User: The target is the mRNA interferase YoeB from the Parcubacteria group: MRIFFTSRFERSFKGLVSQLQQLARMKIDLFRESPFHPTLHTHKLSNSELWAFSVDNKNRVIFRFQKDGEALLINIGDHSIYRKIA

The starting design is a 67-residue minibinder: MSLRDLAFELAIKLGKKAADYLPEEATYIIWEKLKEKAAKAKSKEEVLRAYEEVLKEADEAIKKQQQ

Modelled complex:
């Protein structure tokens, strides 16, 4: 699957501690190959085209599926990132 | 588009449908089943037939979930 990142995702990712960045890279690699793997807890956000998967118990990636097996990663962080979705 | 690319795109389509209605484990089983069947396919027609077979299973699982 082809993965694209928004500028917001990149800024949020740079703000994460190094250990969490490494974990996020591992989860994104898994998502690229197996987006519905149970450890990701991939789910659609209510009444939205947006989806989320887990990095750990507190941190999520917000994304959307695009055409033909593509995904755009929009933001990463704790529950506060849900409030920043316009 | 290669047979692998077509199979992966159809598996994503099916997984998105399953994830709306089914638990994570059932969604993964459906996604993996299509990938496994499609890996044996020798033509686009065989990939599409595999998709239709697994789609039927997904629809049946969704109906059971709603009972």

Where do they meet?

Advisor: The binder's first two helices cover the target's S34 to T42 stretch, the strand residues K44, W51 and F65, and the loop residues M1, D68 and G69. All structures here are predictions, and each verdict on binding is calculated from them, not measured.

User: Taking the start as the working design, what do I12Q, K16H, A19Q and Y28A do together?

Advisor: They bring a large predicted loss. In the starting binder, I12, K16 and A19 lie against the target's P35, F36, W51 and F65, while Y28 rests on its H37 and P38. Adding polar groups and removing a ring may spoil that packing, but the mutant has no reliable pose to check.

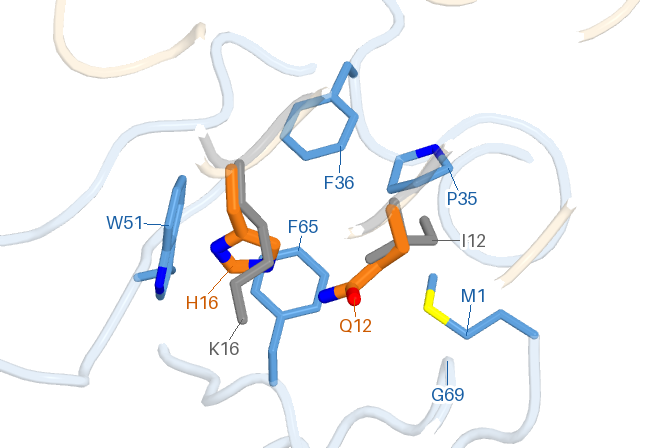
I12Q and K16H overlaid on the earlier pose near P35, W51 and F65, with old side chains gray, new ones orange and target residues blue. Only one of the repeated predictions is pictured each time, with dashes for its possible hydrogen bonds; the text follows the consensus of the predictions, so the two can differ.

User: What about F8L, A19P, D20P and E32K?

Advisor: Predicted affinity falls sharply, and the binder's placement becomes uncertain. F8 had touched the target's M1, and A19 its F36 and W51. Consecutive prolines probably disrupt helix 1, though their effect isn't isolated.

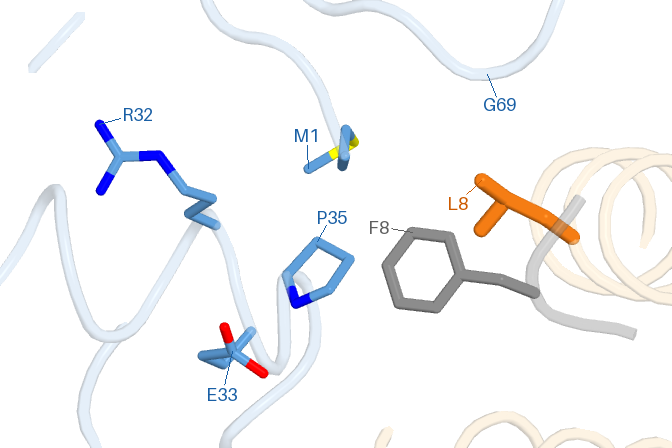
F8L near the target's M1, E33 and P35.

User: And E25R alone?

Advisor: Predicted affinity holds level. In helix 2, glutamate leans on the target's P38, whereas arginine finds no lasting partner, so that contact seems dispensable. The working design keeps E25.

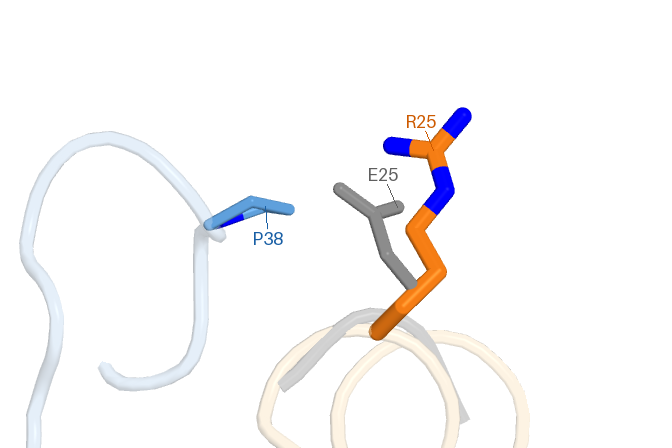
E25R beside the target's P38.

User: How does W31F fare?

Advisor: It gives a predicted gain and enters the working design. The smaller ring gives up the target's S34 but keeps P35 and F36. Nearby, binder Y28 reaches F36, binder E32 hydrogen-bonds to S34, and binder K35 to the backbone of target E33. Less bulk may let helix 2 settle more snugly.

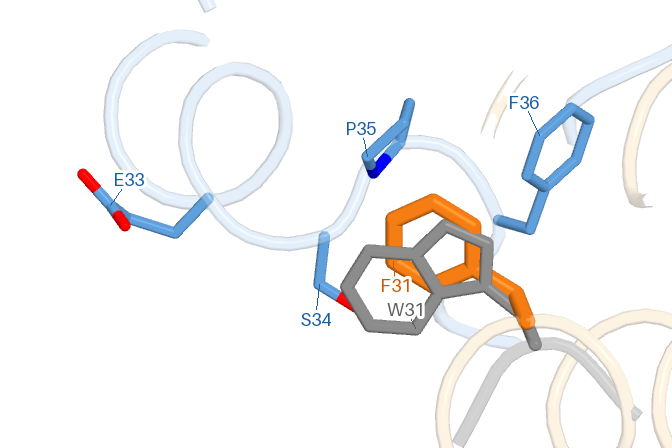
W31F by the target's S34, P35 and F36.

User: What comes of E9L, K16S, E24A and F31L?

Advisor: These are expected to hurt badly, and no dependable pose emerges. They remove an acid near the target's D68, but also the long chain on its W51 and F65, the hydrogen bond to its H41 and the ring on its P35 and F36. The blame can't be apportioned.

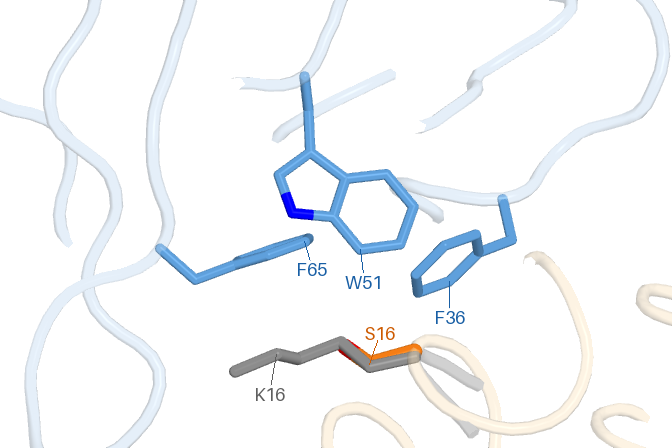
K16S near the target's W51 and F65.

User: Suppose the mutations are F8W, I12V, K16Q and D20E, all in helix 1.

Advisor: Predicted affinity rises, and all four carry forward. On the target, F8 touched M1 and E33; W8 touches M1, P35 and G69, and hydrogen-bonds to G69's backbone, which phenylalanine's ring cannot do. V12 trades P35 for G69 while keeping F65, and Q16 still lies on W51 and F65. E20, longer than aspartate, forms a salt bridge with K44. Binder A19 picks up contact with F36 as Y28 loses it. No single mutation can claim the credit.

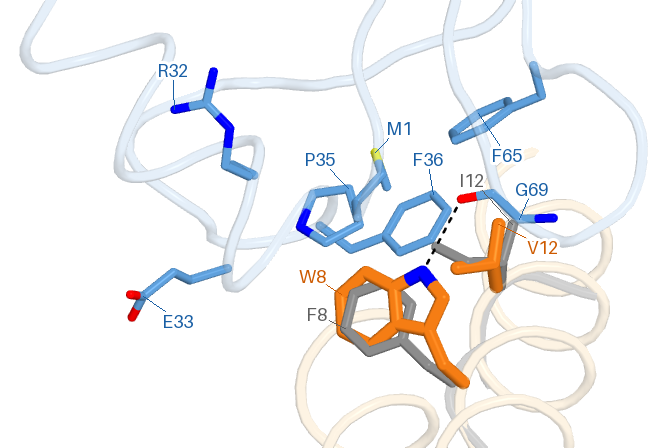
F8W and I12V among the target's M1, P35, F65 and G69.

User: What happens with L6Y, E9A, E24D and D59E?

Advisor: The set is expected to help, and joins the working design. A9 still touches the target's D68 but no longer sets acid against acid. D24 keeps the hydrogen bond to target H41 and now packs against P38. Positions 6 and 59 make no consistent target contact before or after. Relieved repulsion is a plausible cause, though untested alone.

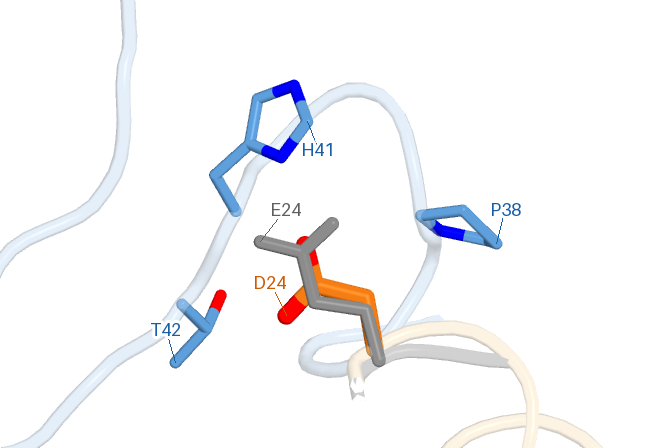
E24D near the target's P38, H41 and T42.

User: And A9R, F31S, E32L and K35G?

Advisor: The result is a heavy predicted loss, with no trustworthy pose. Arginine might pair with the target's D68, but helix 2 loses its ring on target P35 and F36 and the side chains that hydrogen-bond to S34 and E33. Glycine may also loosen the helix.

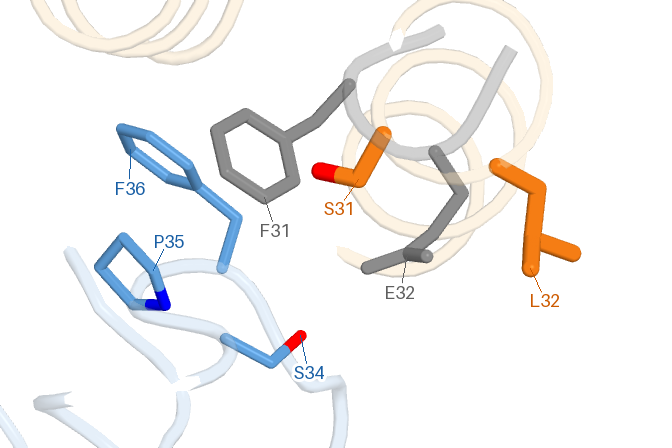
F31S and E32L overlaid on the earlier pose by the target's S34, P35 and F36.

User: How about A9R with E20D, T27I and Y28F?

Advisor: Predicted affinity drops steeply. Shortening E20 may break the bridge to the target's K44, while T27 and Y28 lose their hydroxyls beside its F36, H37 and P38. With the pose unresolved, the cause stays open.

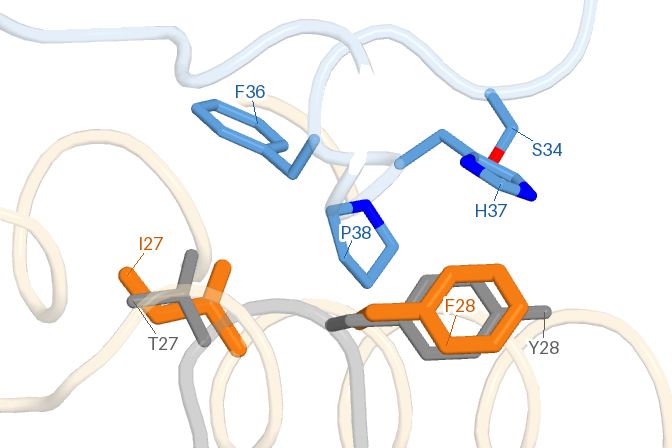
Y28F and T27I near the target's F36, H37 and P38.

User: What do W8D, G15F, Y28T and E32T give?

Advisor: A large predicted loss, without a settled pose. The binder gives up rings that rest on the target's P35, G69, H37 and P38. Phenylalanine may also be too big at position 15, where glycine just grazes target F36.

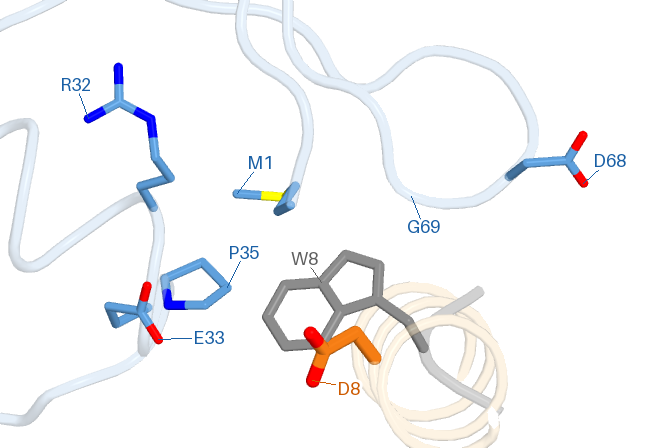
W8D near the target's M1, P35 and G69.

User: What of A19D, E20L, D24A and E32Q?

Advisor: They are expected to hurt severely. D19 still lies on the target's F36 and W51, putting a charge against aromatic rings. L20 touches K44 but cannot form the salt bridge, A24 loses the H41 hydrogen bond, and Q32 only brushes S34. Much of the packing survives, so mismatched chemistry is the likely cost.

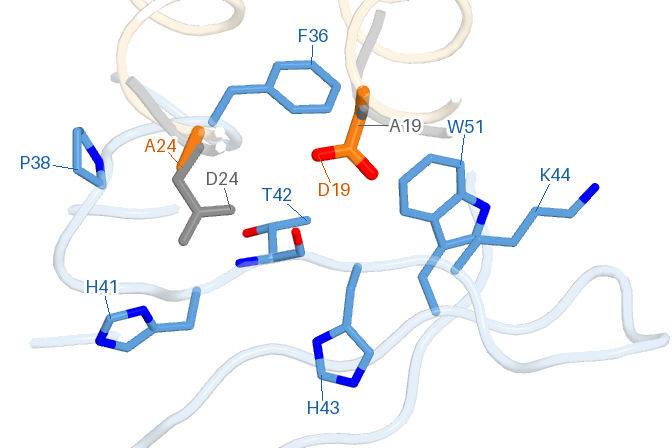
A19D and D24A near the target's F36, H41 and W51.

User: And M1I, V12R, Q16E and F31H?

Advisor: Predicted affinity falls a long way, leaving no credible pose. The binder's M1 had touched target D68. The other mutations put charged or polar groups where the binder meets the target's F65, W51, P35 and F36, which probably suits those largely nonpolar surfaces poorly.

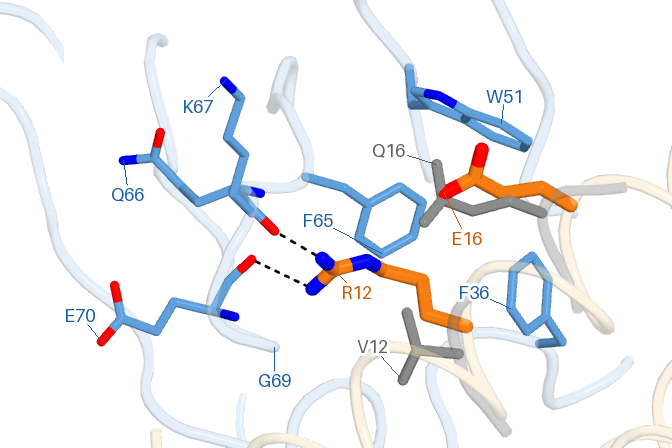
V12R and Q16E near the target's W51, F65 and G69.

User: What does G15A do by itself?

Advisor: It produces a predicted loss, so glycine stays. Alanine packs against the target's F36, which glycine hardly reaches. Although alanine usually stabilizes helices, even a methyl group may crowd this spot: more contact need not mean a better fit.

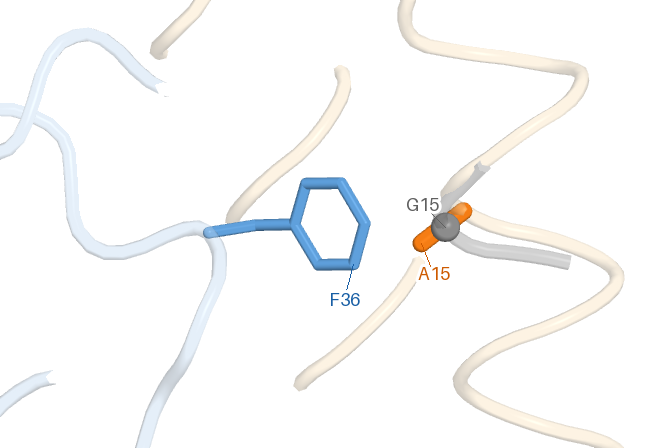
G15A beside the target's F36.

User: And E32V?

Advisor: Predicted affinity is essentially unchanged. The hydrogen bond to the target's S34 disappears, as does binder K35's bond to target E33, suggesting that neither contributes much. The working design retains E32.

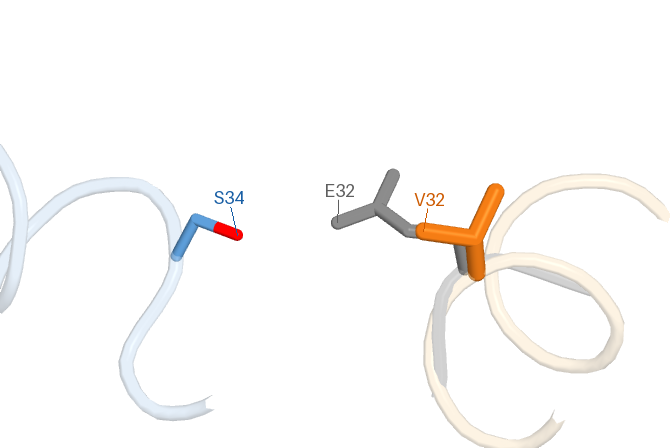
E32V near the target's S34.

User: How do A9L, V12D, F31M and E32Q fare?

Advisor: They bring a major predicted loss and no clear pose. Aspartate replaces the valine on the target's F65 and G69, and methionine the ring on its P35 and F36. Since position 32 tolerates valine, these are likelier culprits than E32Q, though A9L may contribute.

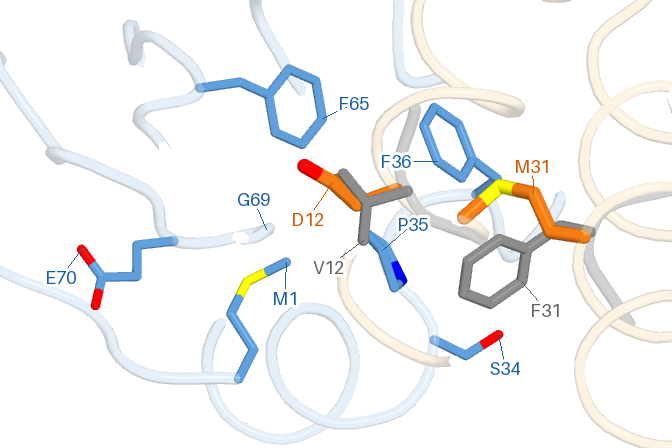
V12D and F31M overlaid on the earlier pose near the target's P35, F36 and F65.

User: What about K17L?

Advisor: It makes no real difference to predicted affinity. Neither side chain at this helix 1 position keeps in touch with the target, and the working design stays as it is.

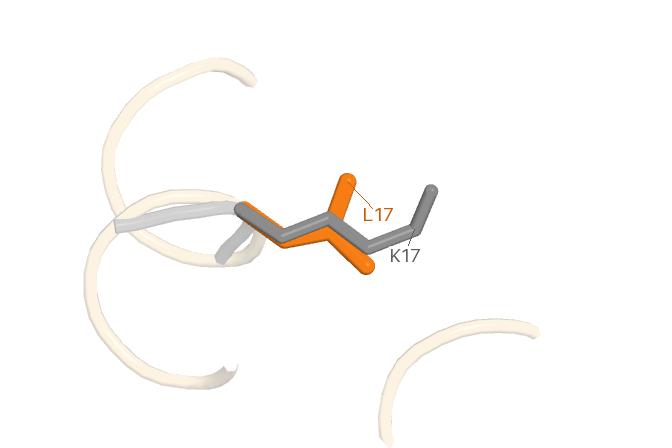
K17L, with no target residue close enough to draw.

User: And A9R, V12F, G15Y and E20R?

Advisor: Predicted affinity plunges, and the pose is undetermined. Large rings replace small residues facing the target's F65 and F36, probably crowding them, while R20 would repel its former partner, target K44. A9R appears only in combinations, so its own effect is unknown.

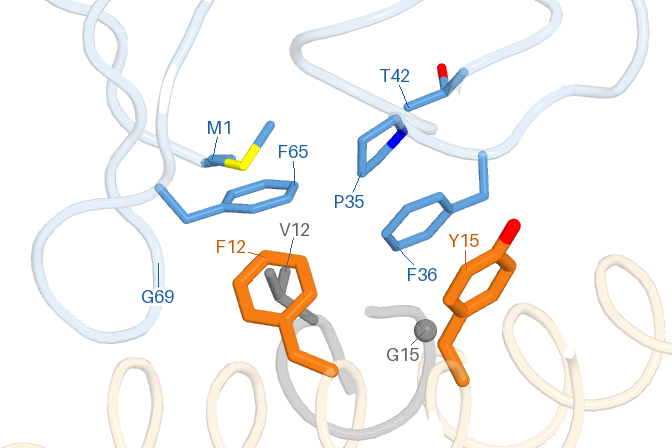
V12F and G15Y near the target's F36, F65 and G69.

User: What do W8E, V12W, G15M and T27V do?

Advisor: They are expected to hurt greatly, with no convincing pose. The binder loses W8's packing and its hydrogen bond to target G69, and T27's hydroxyl near target F36. Added bulk at positions 12 and 15 may keep helix 1 from seating.

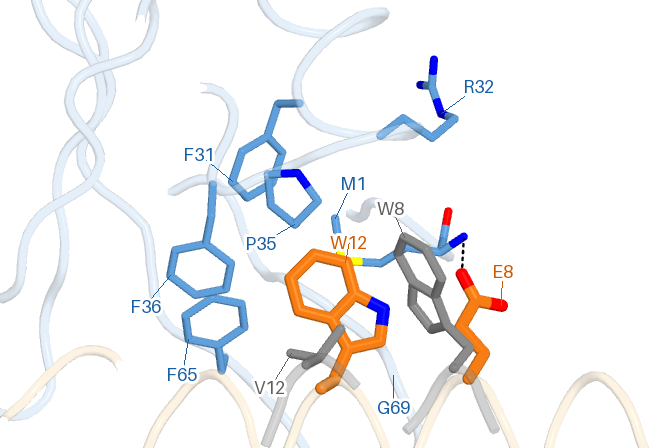
V12W and W8E near the target's M1, P35, F65 and G69.

User: Which design comes out best overall?

Advisor: The working design carrying L6Y, F8W, E9A, I12V, K16Q, D20E, E24D, W31F and D59E has a confidently modelled interface and a large predicted gain over the start: MSLRDYAWALAVKLGQKAAEYLPDEATYIIFEKLKEKAAKAKSKEEVLRAYEEVLKEAEEAIKKQQQ

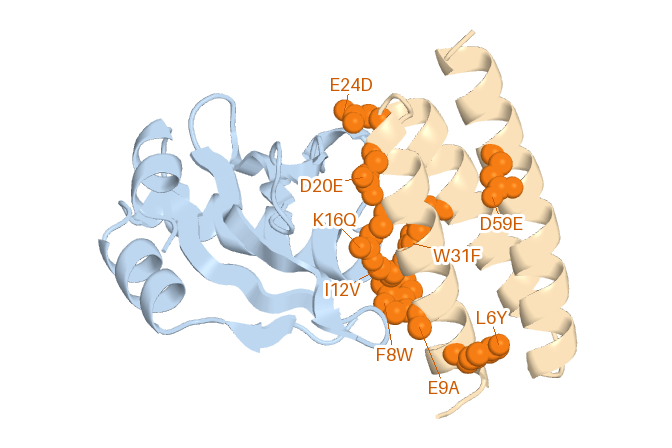
The final complex, with the target pale blue, the binder pale orange and side chains that differ from the start as orange spheres.

User: So what does this target want from a binder?

Advisor: The predictions favor close, uncharged packing over its P35, F36, W51 and F65, bordered by matched polar contacts. In binder helix 1, that means tryptophan at 8 to reach target G69's backbone, compact valine at 12, glycine at 15, glutamine at 16 and alanine at 19, with alanine at 9 beside target D68 and glutamate at 20 facing target K44. In helix 2, they favor aspartate at 24 for target H41, threonine at 27 on F36, tyrosine at 28 on H37 and P38, and phenylalanine over tryptophan at 31. Binder positions 17, 25 and 32 each tolerate the substitution tried there alone.

The predictions argue against prolines in helix 1, bulk at 15, large or charged residues at 12, charge at 19, and losing the rings at 8, 28 and 31 or the acids at 20 and 24. Only the preferences at 15 and for phenylalanine over tryptophan at 31 rest on single mutations; the others are inferred from contacts and combined changes.